Student: A helix on this target carries a phenylalanine that lies open to a partner, right after a serine. The protein is an anti-sigma factor antagonist from unclassified Acidobacteriota.

Its sequence is: MVCNETRSGGPMSLAITSRIVSGVVIVDVSGKLRFLEFGLPDQINELLEEGHRDFVLNLANVTYVDSFGLGQLITIWTSIRNKGGQLILLRPTDHLQKLFHITKLDSVFNTAGEEVQAVRSARKNLTVSAQTT

The starting 70-residue minibinder is: YIAQARRIYAELDRLLAREDVTLEDIFRFLARKDPKVQRLAARGSEEAKQAGEQFRDAHLAVRRRYEASQ

The two are predicted to dock like this:
Amino acid sequence: MVCNETRSGGPMSLAITSRIVSGVVIVDVSGKLRFLEFGLPDQINELLEEGHRDFVLNLANVTYVDSFGLGQLITIWTSIRNKGGQLILLRPTDHLQKLFHITKLDSVFNTAGEEVQAVRSARKNLTVSAQTT
Amino acid sequence: YIAQARRIYAELDRLLAREDVTLEDIFRFLARKDPKVQRLAARGSEEAKQAGEQFRDAHLAVRRRYEASQ
Repeated sequence: MVCNETRSGGPMSLAITSRIVSGVVIVDVSGKLRFLEFGLPDQINELLEEGHRDFVLNLANVTYVDSFGLGQLITIWTSIRNKGGQLILLRPTDHLQKLFHITKLDSVFNTAGEEVQAVRSARKNLTVSAQTT
Repeated sequence: YIAQARRIYAELDRLLAREDVTLEDIFRFLARKDPKVQRLAARGSEEAKQAGEQFRDAHLAVRRRYEASQ
């Protein structure tokens, strides 16, 4: 049966899945990061509580980010860094990269164009904490 | 309280859409609005508190970038 579920509350949805590659958590995000959507930061906090520290956030299918969503990315980065982890953003859209440039956050966020590169960059944080994988 | 927070973020969205926006413009906006956002968050739900944390994180991150550029 082809999925025919119409969103009862409107056209918006945020889909988040995770997988592990070489000790790095890949978080695949699809949809919109917008005002009062807390699905992504909640998922990241859960993964941090499970002991994960090195993350790739796949943004290739994120179609919209507003200023609230940008703030979410900053908070996620802060939470991971405070626990000694690493965050790599995979394939942010041109719009999101423009926002990073305007805010000078392009020096804060590490980005990658391909998953292999992103995983390699995340694993570069192979400190004592990373050896507990 | 949600309506006020929504208006603040809508104003920030418009600011970020300007072609001539500067890091200083963004920092000054965040610094000016942050006290109001924190007051709204303190009286609100857990979602409001989480939103307030995000605003403060953005404010401080942008502040660091602005100060480094001086």

How does it meet that ring?

Tutor: That is target Phe68, met by Tyr9 from the binder's first helix and Ala51 and Gln54 from its third. The binder's second helix rests against target Ile102, Thr103 and Lys104. All structures and binding changes here come from computational prediction rather than measurement. Each candidate is built on and compared with the best design so far, the parent.

Student: What do Y9K and E47L do?

Tutor: The candidate scores far below the parent. Binder Tyr9 lies against target Phe35, Ser67 and Phe68, and Glu47, in the third helix, against target Phe38. With the edits, the binder cannot be placed reliably. Lysine may be a poor substitute for a ring among rings, but either edit could be responsible.

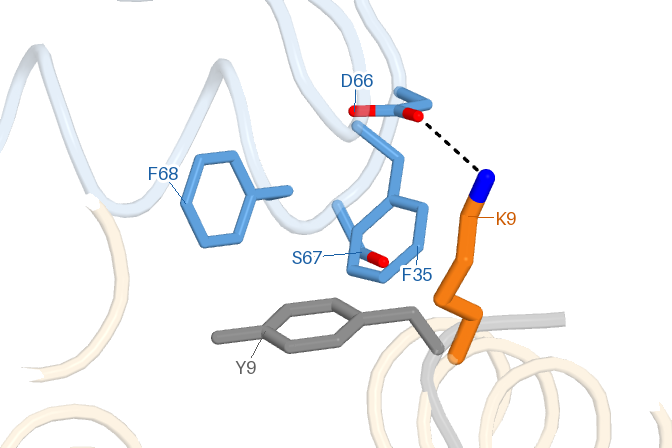
Y9K beside target Phe35, Ser67 and Phe68, with the old side chain gray, the new one orange and target residues blue. These views use one predicted model apiece and draw its polar contacts as dashes; the text counts only contacts that most of the models share.

Student: How about A5Y with R6L?

Tutor: They rank far worse. In the binder's first helix, Arg6 rests on target Phe35, which Ala5 only grazes. The candidate has no dependable pose, so crowding by tyrosine and loss of arginine's reach remain guesses.

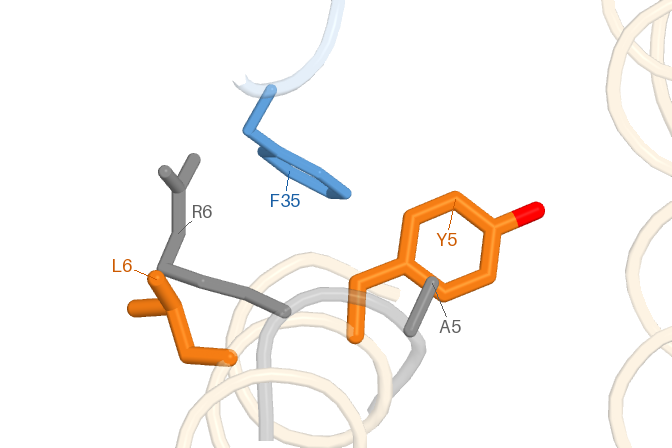
R6L and A5Y near target Phe35, with the candidate laid onto the parent's pose.

Student: And A58F with R65T?

Tutor: That pair is predicted to boost binding greatly, and both edits carry forward. In the third helix, Ala58 hardly reaches target Ile74, whereas Phe58 covers target Ser67, Leu70, Gly71 and Ile74. Glycine has no side chain, plausibly leaving a hollow for the ring. Binder Thr65 keeps arginine's contact with target Lys104, gives up Ser107 and Val108, and hydrogen bonds to the Thr103 backbone. The two contributions cannot be separated.

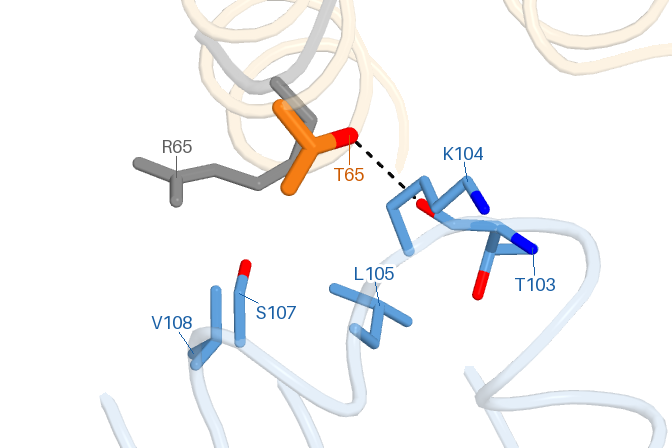
R65T beside target Thr103, Lys104, Ser107 and Val108.

Student: What happens with L23F and E47Y?

Tutor: They are predicted to be strongly deleterious. Binder position 23, in the second helix, still meets target Thr103 and Lys104, and position 47 still meets target Phe38. Binder Thr65 loses its hydrogen bond, but the contacts hardly explain so large a drop.

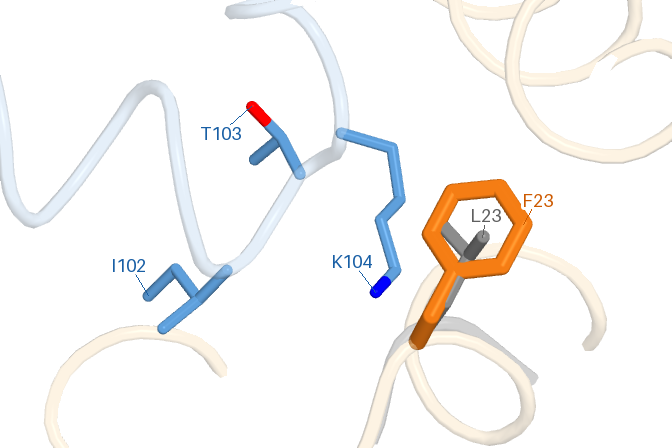
L23F beside target Ile102, Thr103 and Lys104.

Student: Where do I26H and F58Q land?

Tutor: They score far below the parent. Binder Ile26, in the second helix, sits on target Ile102 and Thr103, and Phe58 on the patch around target Ile74. No trustworthy arrangement emerges afterward, perhaps because polar groups suit these largely nonpolar surfaces poorly.

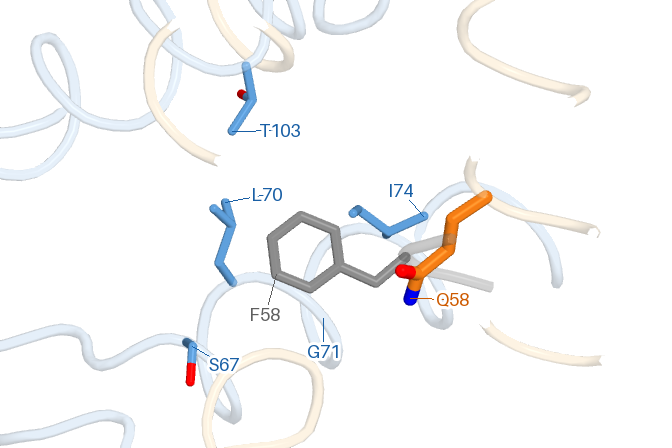
F58Q near target Leu70, Gly71 and Ile74, with the candidate laid onto the parent's pose.

Student: What about A51W and F58S?

Tutor: This candidate ranks far worse. The binder shifts: Ser58 has no stable partner, and position 51, formerly brushing target Phe68, now meets target Thr103 and Leu105. Hydrogen bonds from binder Asp57 and Thr65 vanish. Removing one ring and adding a larger one elsewhere may spoil the fit.

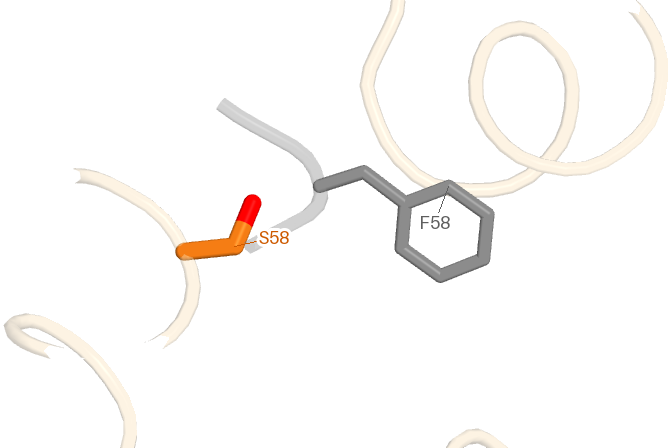
F58S with the parent laid onto the new pose and no target residue close enough to draw.

Student: How do A5M and D57G fare?

Tutor: They are predicted to be neutral, so the parent stays. Binder Met5 skims target Phe35 as alanine does. In the third helix, Gly57 gives up aspartate's hydrogen bond to target Thr75, while binder Gln54 gains one to the target's Phe68 backbone. The Thr75 bond seems dispensable or replaceable.

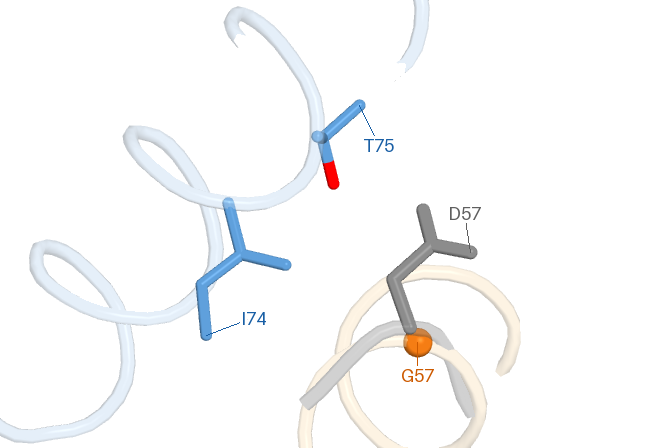
D57G beside target Ile74 and Thr75.

Student: And V21M with Q50Y?

Tutor: Together they are predicted to diminish binding sharply. Binder loop position 21 still touches target Ile102, and third-helix position 50 still touches target Phe38. However, binder Leu16 loses target Leu99, and binder Ile26 loses target Ile102. The extra bulk may disturb neighboring packing.

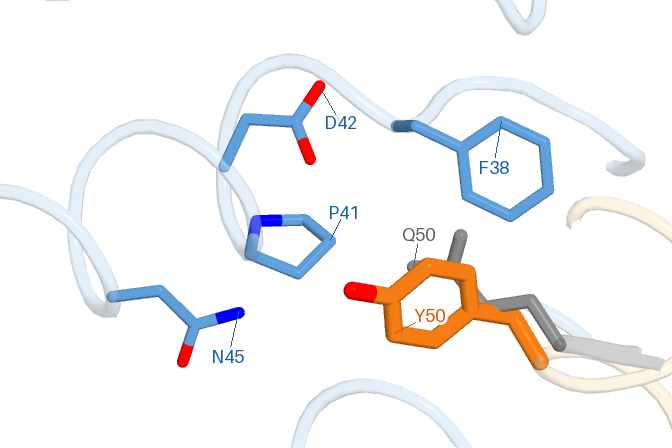
Q50Y beside target Phe38, Pro41, Asp42 and Asn45.

Student: What comes of Q50N and Q54L?

Tutor: The pair scores far below the parent. Binder Asn50 keeps target Phe38, and Leu54 keeps target Phe68, Gly71 and Gln72. Binder Glu47 slips off Phe38, but otherwise the contacts leave the drop unexplained.

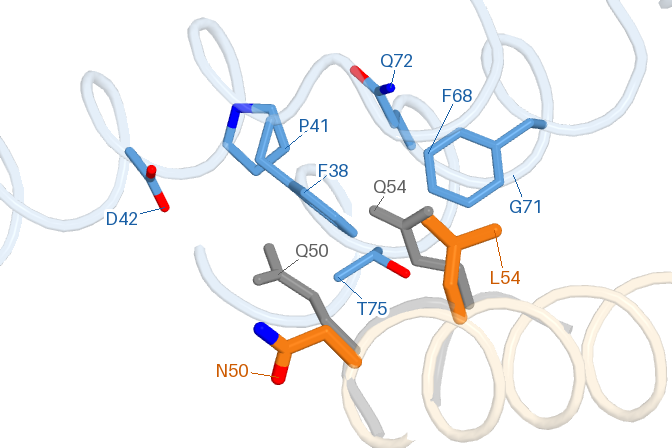
Q54L and Q50N beside target Phe38, Phe68, Gly71 and Gln72.

Student: What about L16G with R64A?

Tutor: They rank far worse. Leu16, in the binder's first helix, spans target Ser67, Leu99 and Ile102, whereas glycine only grazes Ile102. Third-helix position 64 loses a faint contact with target Trp77, and binder Thr65 loses its hydrogen bond. Lost hydrophobic packing and glycine's tendency to loosen helices are plausible causes, though neither edit is isolated.

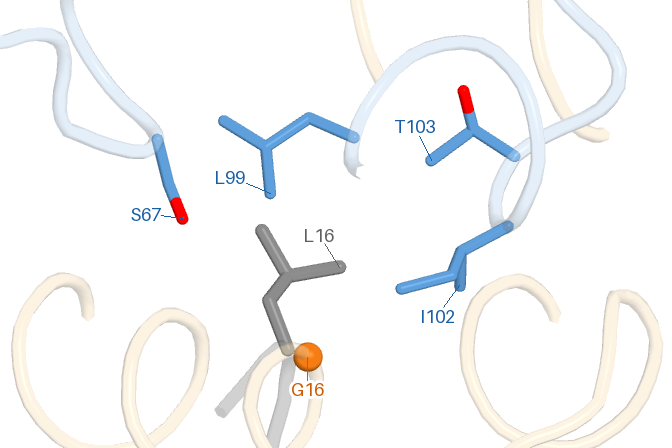
L16G beside target Ser67, Leu99 and Ile102.

Student: How do I26V and D57H compare?

Tutor: They score about level with the parent and are not kept. Binder Val26 stays nonpolar but touches target Ile102 and Thr103 more lightly, while His57 preserves the hydrogen bond to target Thr75. Keeping those roles may be why the pair is tolerated.

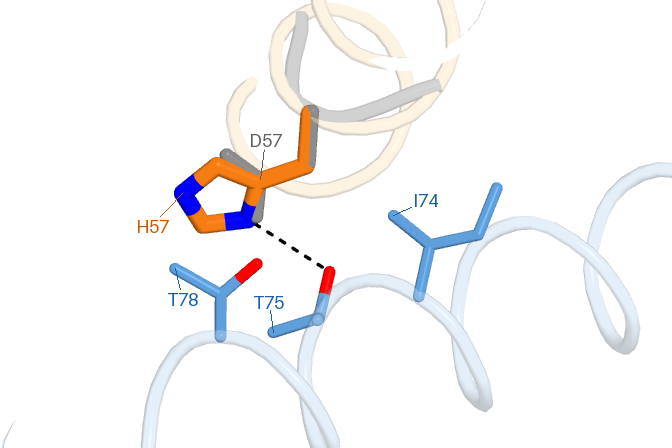
D57H beside target Ile74, Thr75 and Thr78.

Student: And A5T with L16A?

Tutor: The prediction is strongly deleterious. Binder Thr5 settles closer against target Phe35, but Ala16 retains only a glancing contact with target Ile102. The pose moves, and binder Ile26, Phe58 and Ala61 all lose some packing. Alanine favors helices, so leucine's missing bulk may matter here more than helix stability.

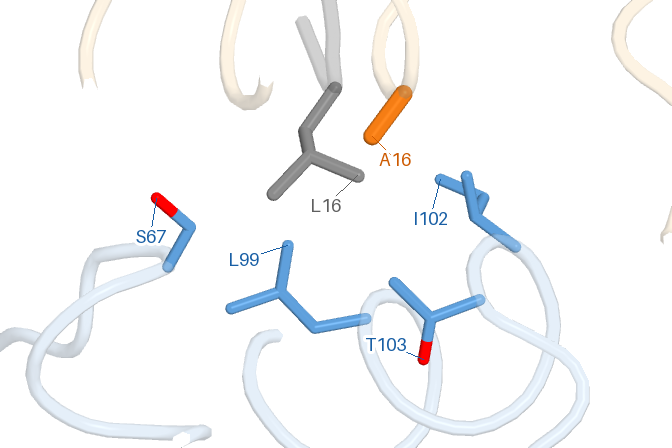
L16A beside target Ser67, Leu99 and Ile102.

Student: What do L16H and F58M give?

Tutor: A candidate that ranks far worse. Binder His16 hydrogen bonds to target Ser67 and keeps Leu99 but loses Ile102. Met58 holds target Gly71 and Ile74 while losing Ser67 and Leu70. The new polar bond apparently cannot repay the reduced hydrophobic coverage.

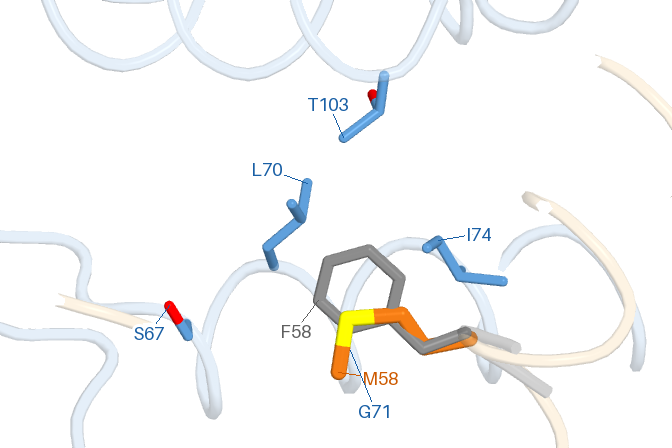
F58M beside target Ser67, Leu70, Gly71 and Ile74.

Student: How about E47D and F58N?

Tutor: They are predicted to diminish binding greatly. Binder Asp47 scarcely reaches target Phe38, and Asn58 only brushes target Ser67, Gly71 and Ile74. Both replace snug contacts, which suggests these shorter polar side chains lack the reach.

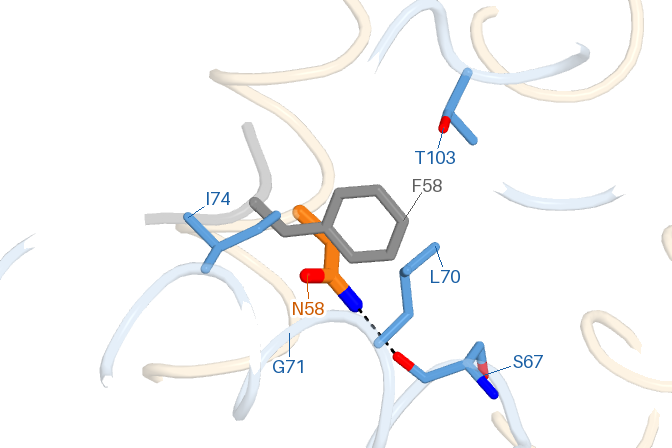
F58N beside target Ser67, Leu70, Gly71 and Ile74.

Student: What if Q54L comes with T65Q?

Tutor: That candidate scores above the parent and replaces it. Binder Leu54 keeps target Phe68, Gly71 and Gln72 and adds Thr75. Gln65 stays on target Lys104 and trades the Thr103 backbone bond for one to Ser107. Nonpolar packing at 54 and longer polar reach at 65 could each help. The earlier drop with Q54L therefore seems tied to Q50N or to that combination.

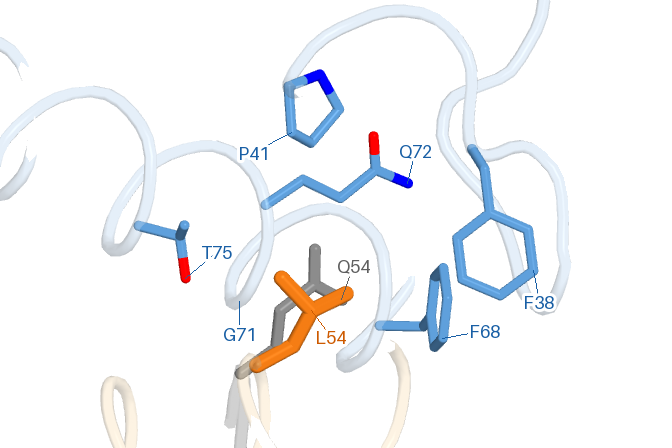
Q54L beside target Phe68, Gly71, Gln72 and Thr75.

Student: And A5T with Q65I?

Tutor: They rank about the same, leaving the parent in place. Binder Thr5 only skims target Phe35. Ile65 keeps target Lys104 and swaps the Ser107 hydrogen bond for packing against Leu105 and Val108, while binder Leu16 and Val21 lose target Ile102. The gains and losses may cancel.

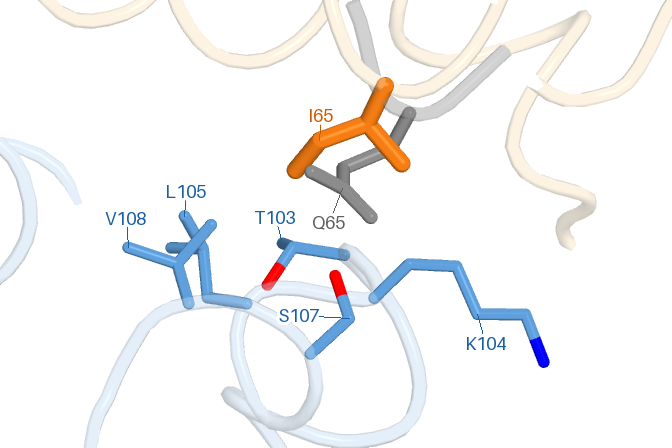
Q65I beside target Lys104, Leu105, Ser107 and Val108.

Student: What happens with L54Y and D57A?

Tutor: They are predicted to be beneficial, and both join the parent. Binder Tyr54 keeps leucine's partners and extends to target Phe38 and Pro41, rings that suit an aromatic neighbor. Ala57 exchanges the bond to target Thr75 for contact with Ile74. Since earlier candidates edited at 57 are neutral, tyrosine is a plausible contributor, though it is never tested alone.

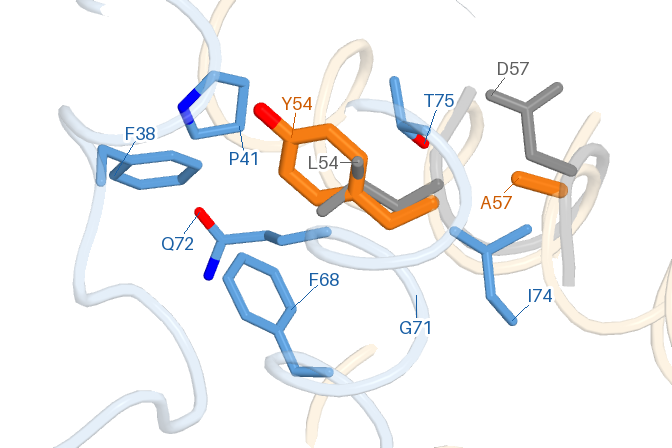
L54Y and D57A beside target Phe38, Pro41, Phe68, Ile74 and Thr75.

Student: How do A5V and S45G fare?

Tutor: They score on a par with the parent, which stays. Binder Val5 sits more fully on target Phe35 than alanine does, and binder Ala51 gains contact with target Phe68. Binder loop position 45 has no lasting partner either way. Added contact need not improve a ranking.

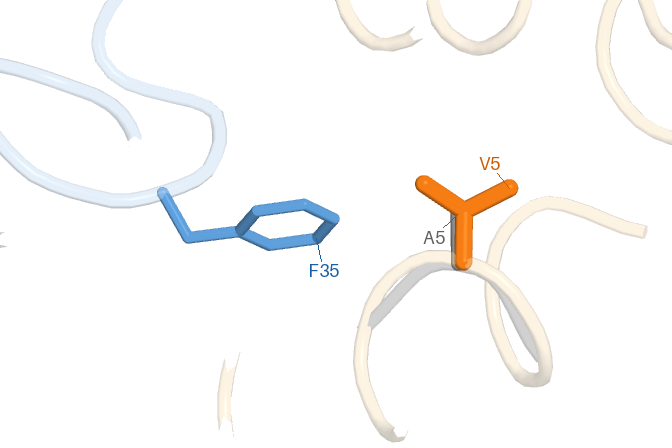
A5V beside target Phe35.

Student: Which design is best overall?

Tutor: The one with Q54Y, D57A, A58F and R65Q relative to the start. It ranks far better than the start, and its interface is predicted with confidence.

Its sequence is: YIAQARRIYAELDRLLAREDVTLEDIFRFLARKDPKVQRLAARGSEEAKQAGEYFRAFHLAVRRQYEASQ

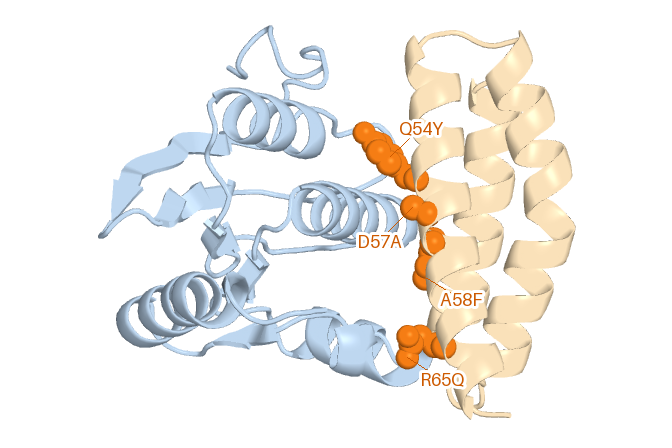
The whole final complex, with the target pale blue, the binder pale orange and side chains that differ from the start as orange spheres.

Student: So what does this target want from a binder?

Tutor: Every edit comes paired, so single positions are inferences. The predictions favor aromatic rings a turn apart on the binder's third helix: Phe58 over target Leu70 and Ile74, and Tyr54 linking target Phe38 and Pro41 with Phe68. They also favor keeping a substantial hydrophobic side chain, binder Leu16, against target Leu99 and Ile102, with a nonpolar partner at binder position 26. The best design retains Arg6 and Tyr9 on target Phe35, and the long Glu47 and Gln50 on target Phe38.

There is more freedom at binder position 57, and position 65 accepts either glutamine or isoleucine. The predictions argue against smaller or polar residues at binder positions 16 and 58, against shortening 47 or 50, and against adding bulk at 21, 23, 47 or 50, where it reaches no new part of the target.